The target is a nucleoside triphosphate pyrophosphatase: MSILQKLVLASGSPRRIELLQQAGIEPDRVLPAGVDETPLRAEHPRSLAKRLLSGRSHRVYSGICLVTPSGKLRQRLVETRVRFKRLPRAEIDAYVASGEWRGKAGGYAVQGLAGAFVVKLVGSYTNVVGLPLYETVALLAGEGFKVHANWQSVRP

The starting design is an 87-residue minibinder: NKDEYAGILILVGMGQFTVEYDDEGDDEDIIEKYIDPKELEKEVKKILKENKGKPRLEAFKKIIKFYRKLFKKFEKNIKKEYKRRRQ

Structure prediction before any mutation:
Amino acid sequence: MSILQKLVLASGSPRRIELLQQAGIEPDRVLPAGVDETPLRAEHPRSLAKRLLSGRSHRVYSGICLVTPSGKLRQRLVETRVRFKRLPRAEIDAYVASGEWRGKAGGYAVQGLAGAFVVKLVGSYTNVVGLPLYETVALLAGEGFKVHANWQSVRP
Amino acid sequence: NKDEYAGILILVGMGQFTVEYDDEGDDEDIIEKYIDPKELEKEVKKILKENKGKPRLEAFKKIIKFYRKLFKKFEKNIKKEYKRRRQ
Repeated sequence: MSILQKLVLASGSPRRIELLQQAGIEPDRVLPAGVDETPLRAEHPRSLAKRLLSGRSHRVYSGICLVTPSGKLRQRLVETRVRFKRLPRAEIDAYVASGEWRGKAGGYAVQGLAGAFVVKLVGSYTNVVGLPLYETVALLAGEGFKVHANWQSVRP
Repeated sequence: NKDEYAGILILVGMGQFTVEYDDEGDDEDIIEKYIDPKELEKEVKKILKENKGKPRLEAFKKIIKFYRKLFKKFEKNIKKEYKRRRQ
């Protein structure tokens, strides 16, 4: 039975690797591939955190792309809307002092402390974390990747 | 010998920005306004054709580079659009 499909992840992001692993997907190879993954606006994560937490709403856009061995390309553009509660200055300062923004190109970790600030989220939660899992799994399954085959070994 | 792989290229979020308006406004498919899927498909096919017979990773690196360039344009256009809507 030929069920072996090799998966290459072209990203160096620990969060994207962790998100794939959360879904029971282990990349056979992880390539940083020389691709610049820095956000187009190279605003410092600390400054970005302060700006986003001071605002009420923002949108997170991600693109994901699957290239198959036959050369077929599949892609999704994913929008997620995030609304924070109104944060007093003291809470913004406490978040910055926590250091959670470090290593987060988006300036906050919705899966961490900043999750307590989210009043409304419309779209993909995992997109805000770093990789929209529904869309990613849908693309993989659509190309015959056996996503569910590993779910027996996944432990929450 | 050939590389065996399913081939996943995952490009991650191109930017974030704050919107002044309530999320309750009418949704437009703003993505289609600023990204033409046919132009994306056309360019990807061109890259694949130009790299036929070369290692597949070389073609994938070029596709990743093109896709990220497209996202840079998308971010610029979206930010301009939301700035215009605030006025």

The site is mostly target strands, including Val8, Arg59 to Val67, and Leu73 to Leu77, plus nearby loops and helices. The binder meets it with one strand, three helices and their loops. The structures are computed, and each effect on binding is a prediction from a model's rating of the interface, with nothing measured. Changes always refer to the binder, and the starting design is the first lead.

Trial 1, V19N with K61Y, ranks about the same as the start. Binder position 19 only grazes target His58 and Arg59 as either valine or asparagine. The new tyrosine reaches target Ala33, to no evident benefit. After a tie, the current lead stays as it is.

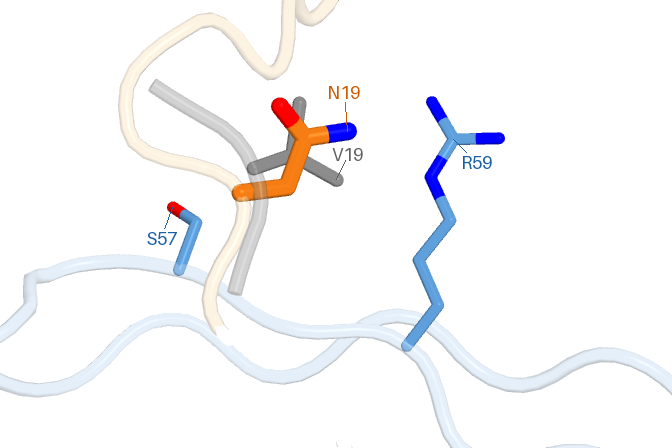
V19N beside target Ser57 and Arg59, with the old side chain gray, the new one orange and target residues blue. Only one of the repeated predictions is pictured each time, with dashes for its possible hydrogen bonds; some don't hold up in repeat predictions, and the text doesn't count them.

Trial 2 combines V19L and E24Q, and the ranking holds steady. The longer leucine lies against target Tyr61 and makes a backbone hydrogen bond to Arg59, while the glutamine merely brushes target Arg83. Packing lost at target Val8, Val67 and Pro69 may offset this.

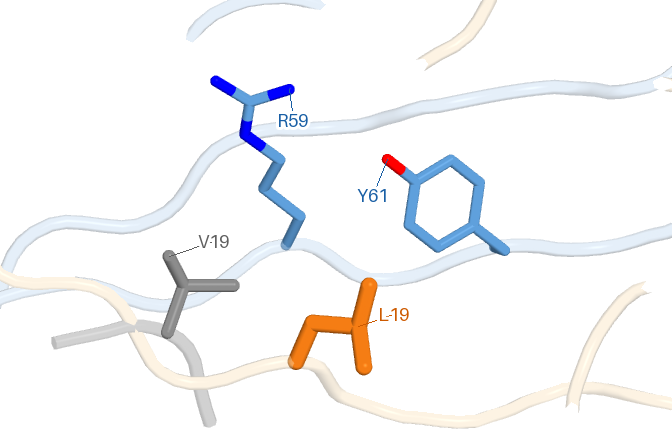
V19L with target Arg59 and Tyr61.

In trial 3, I10L and E75Q rank level with the current lead. Where isoleucine made little contact, binder Leu10 settles against target Leu9 and Thr136, and binder Gln75 meets target Leu40. The contacts don't explain why this extra packing earns nothing.

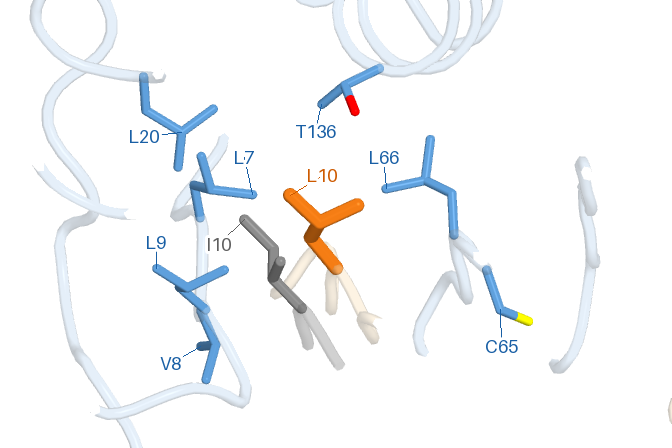
I10L among target Leu9, Leu66 and Thr136.

Trial 4 brings A6M, M14Y, T18H and K79E, for a tie. The histidine fits against target Leu52, His58 and Val60, and the glutamate forms a salt bridge with target Arg41. Binder Met6 and Tyr14 hardly engage, and contacts with target Pro69 and Gly71 disappear.

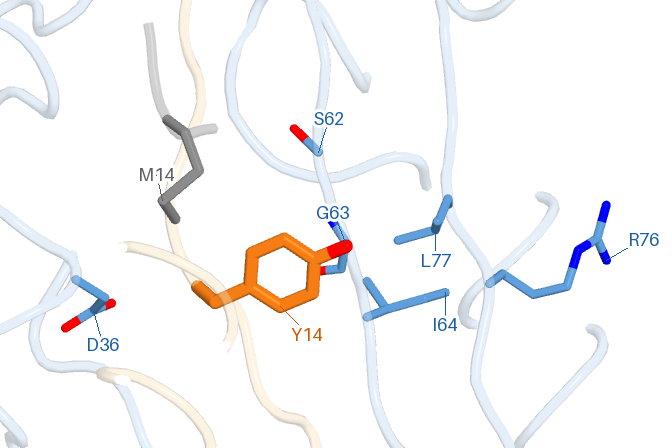
M14Y near target Asp36, Ser62 and Ile64.

Trial 5, F17M plus L48V, leaves the ranking about where it is. Methionine keeps the phenylalanine's packing against target Tyr61 and adds a backbone hydrogen bond, so a ring may be optional here. The shorter valine loses target Gly71.

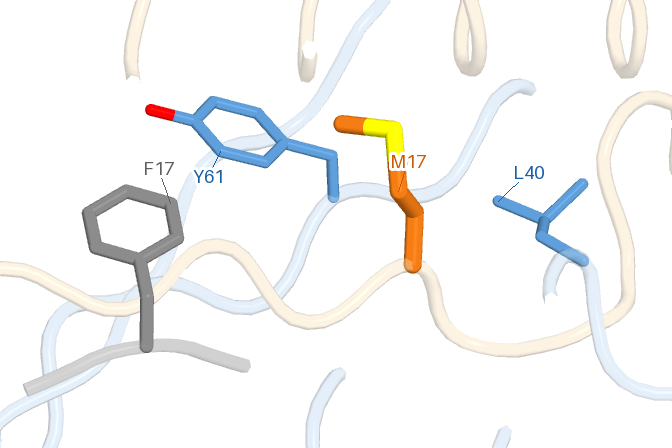
F17M with target Leu40 and Tyr61.

With L9I, L11Y, L48T and E75D, trial 6 ranks worse and is dropped. The aspartate pairs with target Arg41, but the other new side chains only skim the surface. Packing at target Val35, Ser62, Gly63 and Gly71 is lost, a plausible cost that can't be pinned on one change.

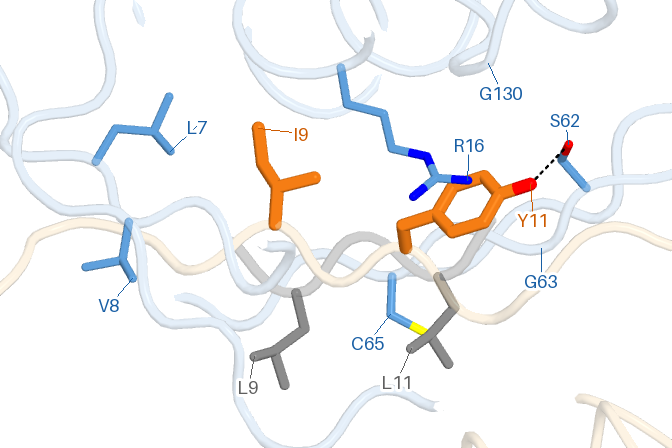
L9I and L11Y near target Val8, Gly63 and Cys65.

Trial 7 pairs G7Q with L9W and ranks about the same. Both positions go from slight contact to backbone hydrogen bonding with the target's N-terminal stretch, and the tryptophan covers target Leu7, Leu66 and Phe145. Other packing slips, including binder Tyr5 on target Val8, perhaps cancelling the gain.

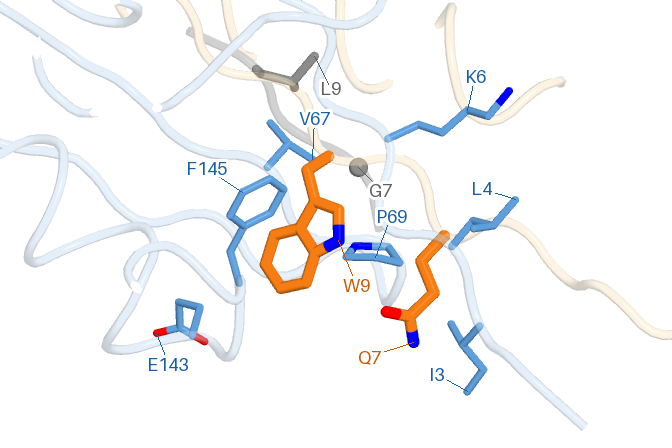
L9W and G7Q with target Lys6, Pro69 and Phe145.

V12Q and R68K, in trial 8, make no real difference to the ranking. The glutamine engages target Ala10 and Cys65, where valine had little contact of any kind. Lysine, however, gives up the arginine's packing against target Val35 and Asp36.

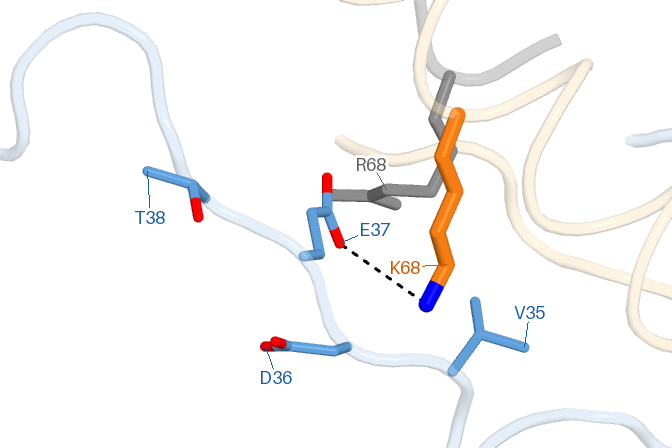
R68K beside target Val35, Asp36 and Glu37.

Trial 9, I10L with D27N, ranks far better and becomes the current lead. Binder Leu10 makes backbone hydrogen bonds to target Val8 and Ala10 and nestles against Leu9 and Leu66, the usual way a strand joins a sheet. The asparagine gives up a salt bridge to target Arg81. Since I10L only ties in trial 3 and D27N is untested alone, the credit belongs to the pair.

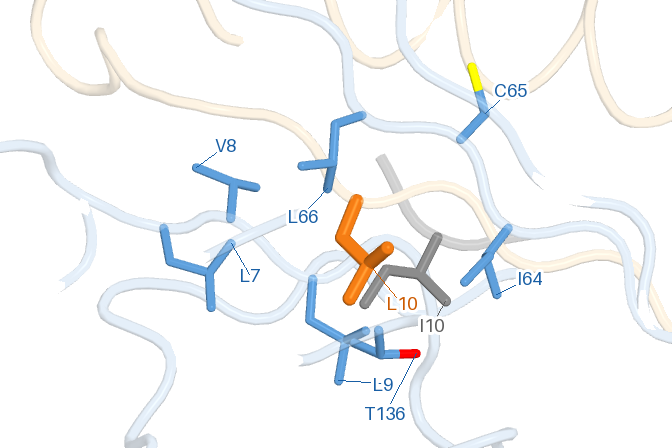
I10L among target Val8, Leu9 and Leu66.

Trial 10 makes Y5R, I8S, L9M and F17L, and the result ranks worse. The arginine loses the tyrosine's hold on target Arg29, and the serine loses the isoleucine's packing against target Leu66 and Phe145. Binder Met9 and Leu17 find partners, but the pose shifts and binder Leu10 trades away its bonds to target Val8 and Ala10. The current lead stands.

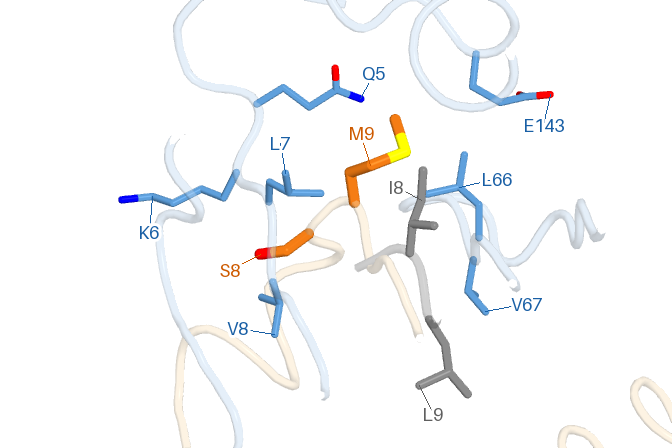
L9M and I8S near target Lys6, Val8 and Leu66.

G7Q and V12W rank worse in trial 11 and are not kept. Binder Val12 had rested against target Arg16 and Leu131; tryptophan sits at target Ala10 and Cys65 instead, while the glutamine bonds to the backbone of target Lys6. Binder Ile8 and Leu10 both lose packing, suggesting that the added bulk unseats the strand.

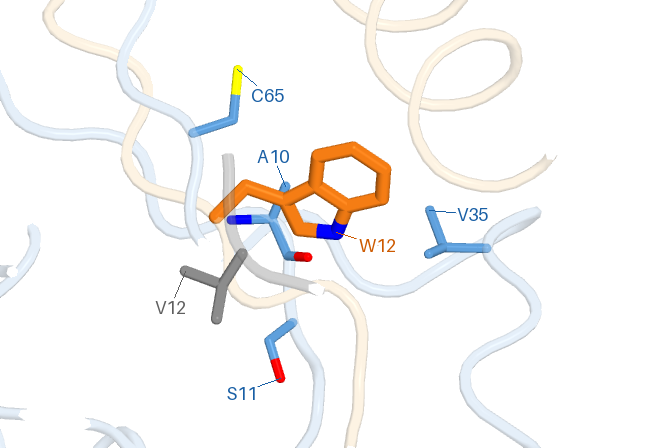
V12W with target Ala10, Ser11 and Cys65.

Trial 12, Y34I with L48P, ranks far worse and is discarded. Binder Tyr34 had covered target Gly63, Gln75 and Leu77, whereas neither new residue holds a contact, and the pose shifts. Proline lacks the backbone NH a helix needs, so it may also distort the binder's second helix. Either change could be responsible.

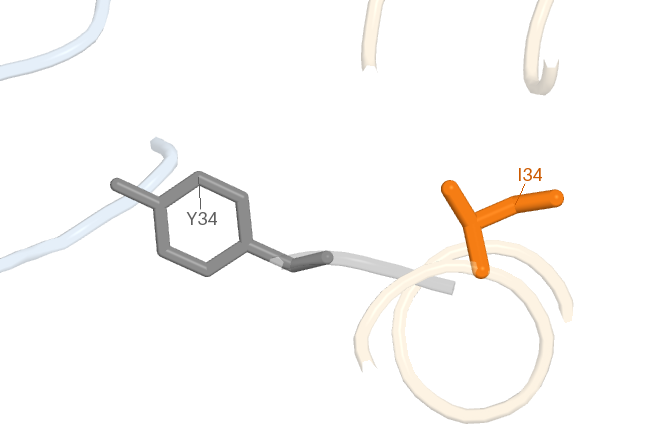
Y34I, with no target residue close enough to draw.

In trial 13, G13D and Y67S rank better, and both are carried forward. The glycine had paired with the backbone of target Gly63. Aspartate pairs with target Ala10, hydrogen bonds to Ser11 and offers Arg16 a complementary charge, while the serine surrenders the tyrosine's grip on target Gly63 and Cys65. The pose shifts, leaving binder Leu11 against target Leu9 and Leu66. The salt bridge is an attractive explanation, though neither change is isolated.

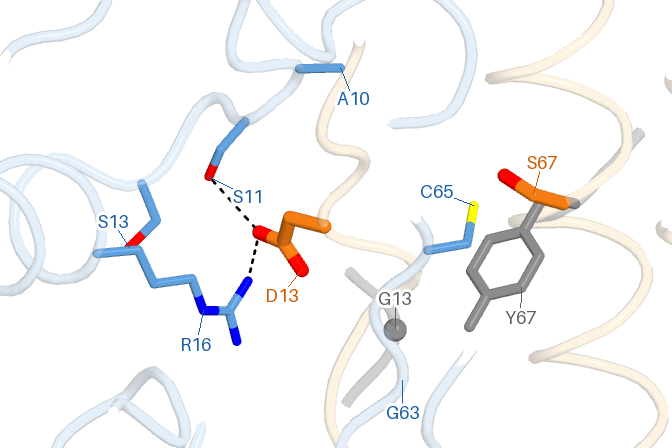
G13D and Y67S with target Ser11, Arg16 and Cys65.

Trial 14 introduces L11A, I35L, F60M and I64T, and ties with the current lead. Alanine loses the leucine's hydrophobic packing but keeps the backbone bonds to target Val8 and Ala10. Binder Leu35 and Thr64 preserve their positions' contacts, and Met60 gains target Val8. The backbone pairing may be enough, or gains elsewhere may compensate.

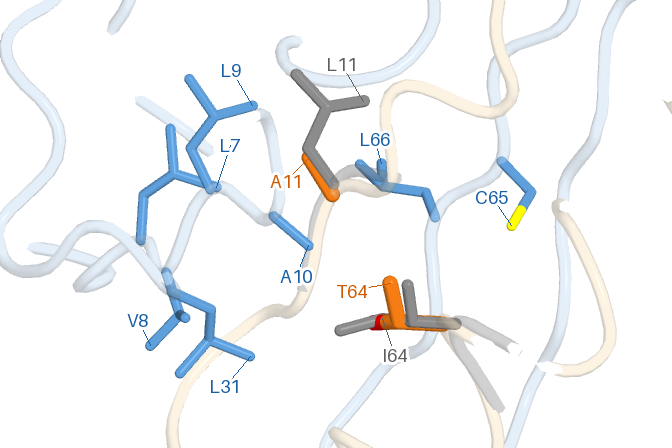
L11A and I64T near target Leu9, Ala10 and Leu66.

For trial 15, E20N, Y21G, E24G and G25D give much the same ranking. The salt bridge to target Arg51 becomes a hydrogen bond, and binder positions 24 and 25 barely reach the target. Binder Gly21 sheds the tyrosine's packing yet retains the backbone bond to target Ser57, so that ring looks dispensable.

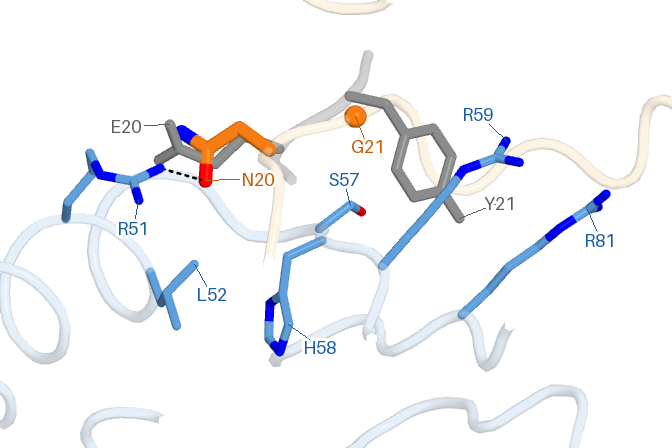
E20N and Y21G beside target Arg51, Ser57 and Arg59.

Trial 16, with I8S, Y21T, I35Y and R68H, ranks better and takes over as the current lead. Binder Tyr35 keeps the isoleucine's contact with target Leu77 and adds packing and a hydrogen bond at Gln75, a mixed surface suited to a ring with a hydroxyl. The threonine preserves the backbone bond to target Ser57, and the serine retains only target Lys6. The histidine stays on target Ala33 and bonds to the Gly34 backbone, giving up the Asp36 salt bridge. I8S also appears in the worse-ranking trial 10, so context probably matters, and no single change gets the credit.

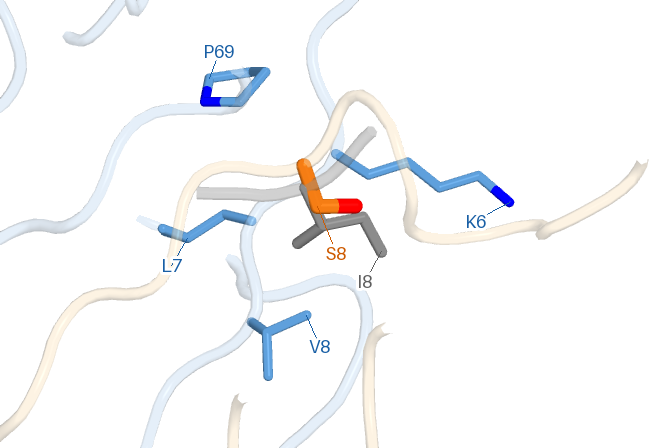
I8S near target Lys6, Leu7 and Val8.

M14H and N27W leave the ranking essentially unmoved in trial 17. Histidine keeps the methionine's backbone bond to target Gly63 but loses Ile64. Tryptophan leans on target Arg59, which asparagine only brushed, while some packing at target Gln75 and Leu77 drops away.

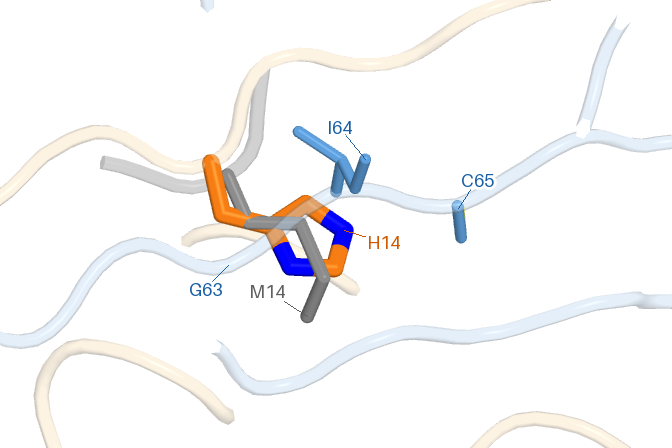
M14H with target Gly63, Ile64 and Cys65.

Trial 18, A6E with L10M, ranks on a par with the current lead. Binder position 6 remains at the fringe, near target Pro69. Methionine reproduces the leucine's contacts with target Val8 and Val67 and adds Ala10, as fits an exchange between similar hydrophobic residues.

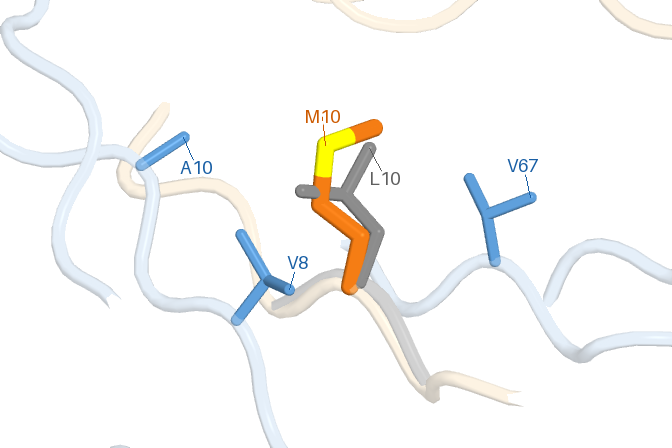
L10M with target Val8, Ala10 and Val67.

The best design overall comes from trial 16 and carries I8S, I10L, G13D, Y21T, D27N, I35Y, Y67S and R68H. It ranks far better than the start, with a confidently predicted interface: NKDEYAGSLLLVDMGQFTVETDDEGDNEDIIEKYYDPKELEKEVKKILKENKGKPRLEAFKKIIKFSHKLFKKFEKNIKKEYKRRRQ

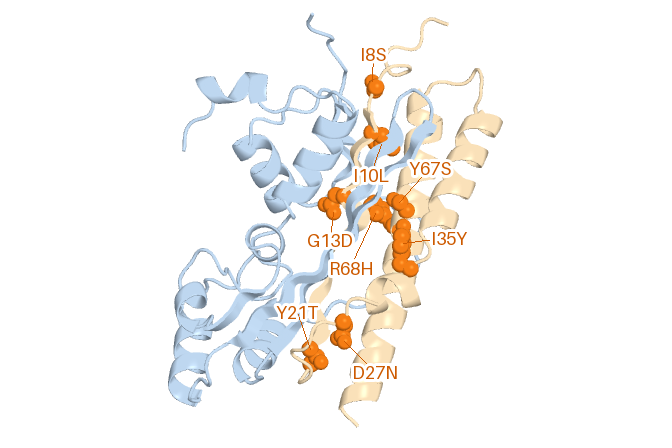
The whole final complex, with the target pale blue, the binder pale orange and side chains that differ from the start as orange spheres.

The predictions favor a binder whose residues 9 to 21 pair backbone to backbone with two target stretches, Lys6 to Ala10 and Ser57 to Val67. Along it, they favor moderately sized hydrophobic side chains at binder positions 9 to 12, an acid at 13 facing target Arg16, and a hydrophobic residue at 17 on target Tyr61. Around the strand, the best model has a neutral residue at binder position 27, a tyrosine at 35 against target Gln75 and Leu77, and nonpolar helix faces, including binder Leu40, Val44, Phe60, Ile64 and Phe71, over the target's strands.

Because the changes come in groups, these preferences are inferences. The predictions disfavor combinations that put large aromatics at binder position 11 or 12, strip the ring from position 5 while reworking the strand, or remove Tyr34 while placing proline in the second helix. Extra contacts alone often leave predicted binding unchanged, so judge each change by how the whole strand sits afterward.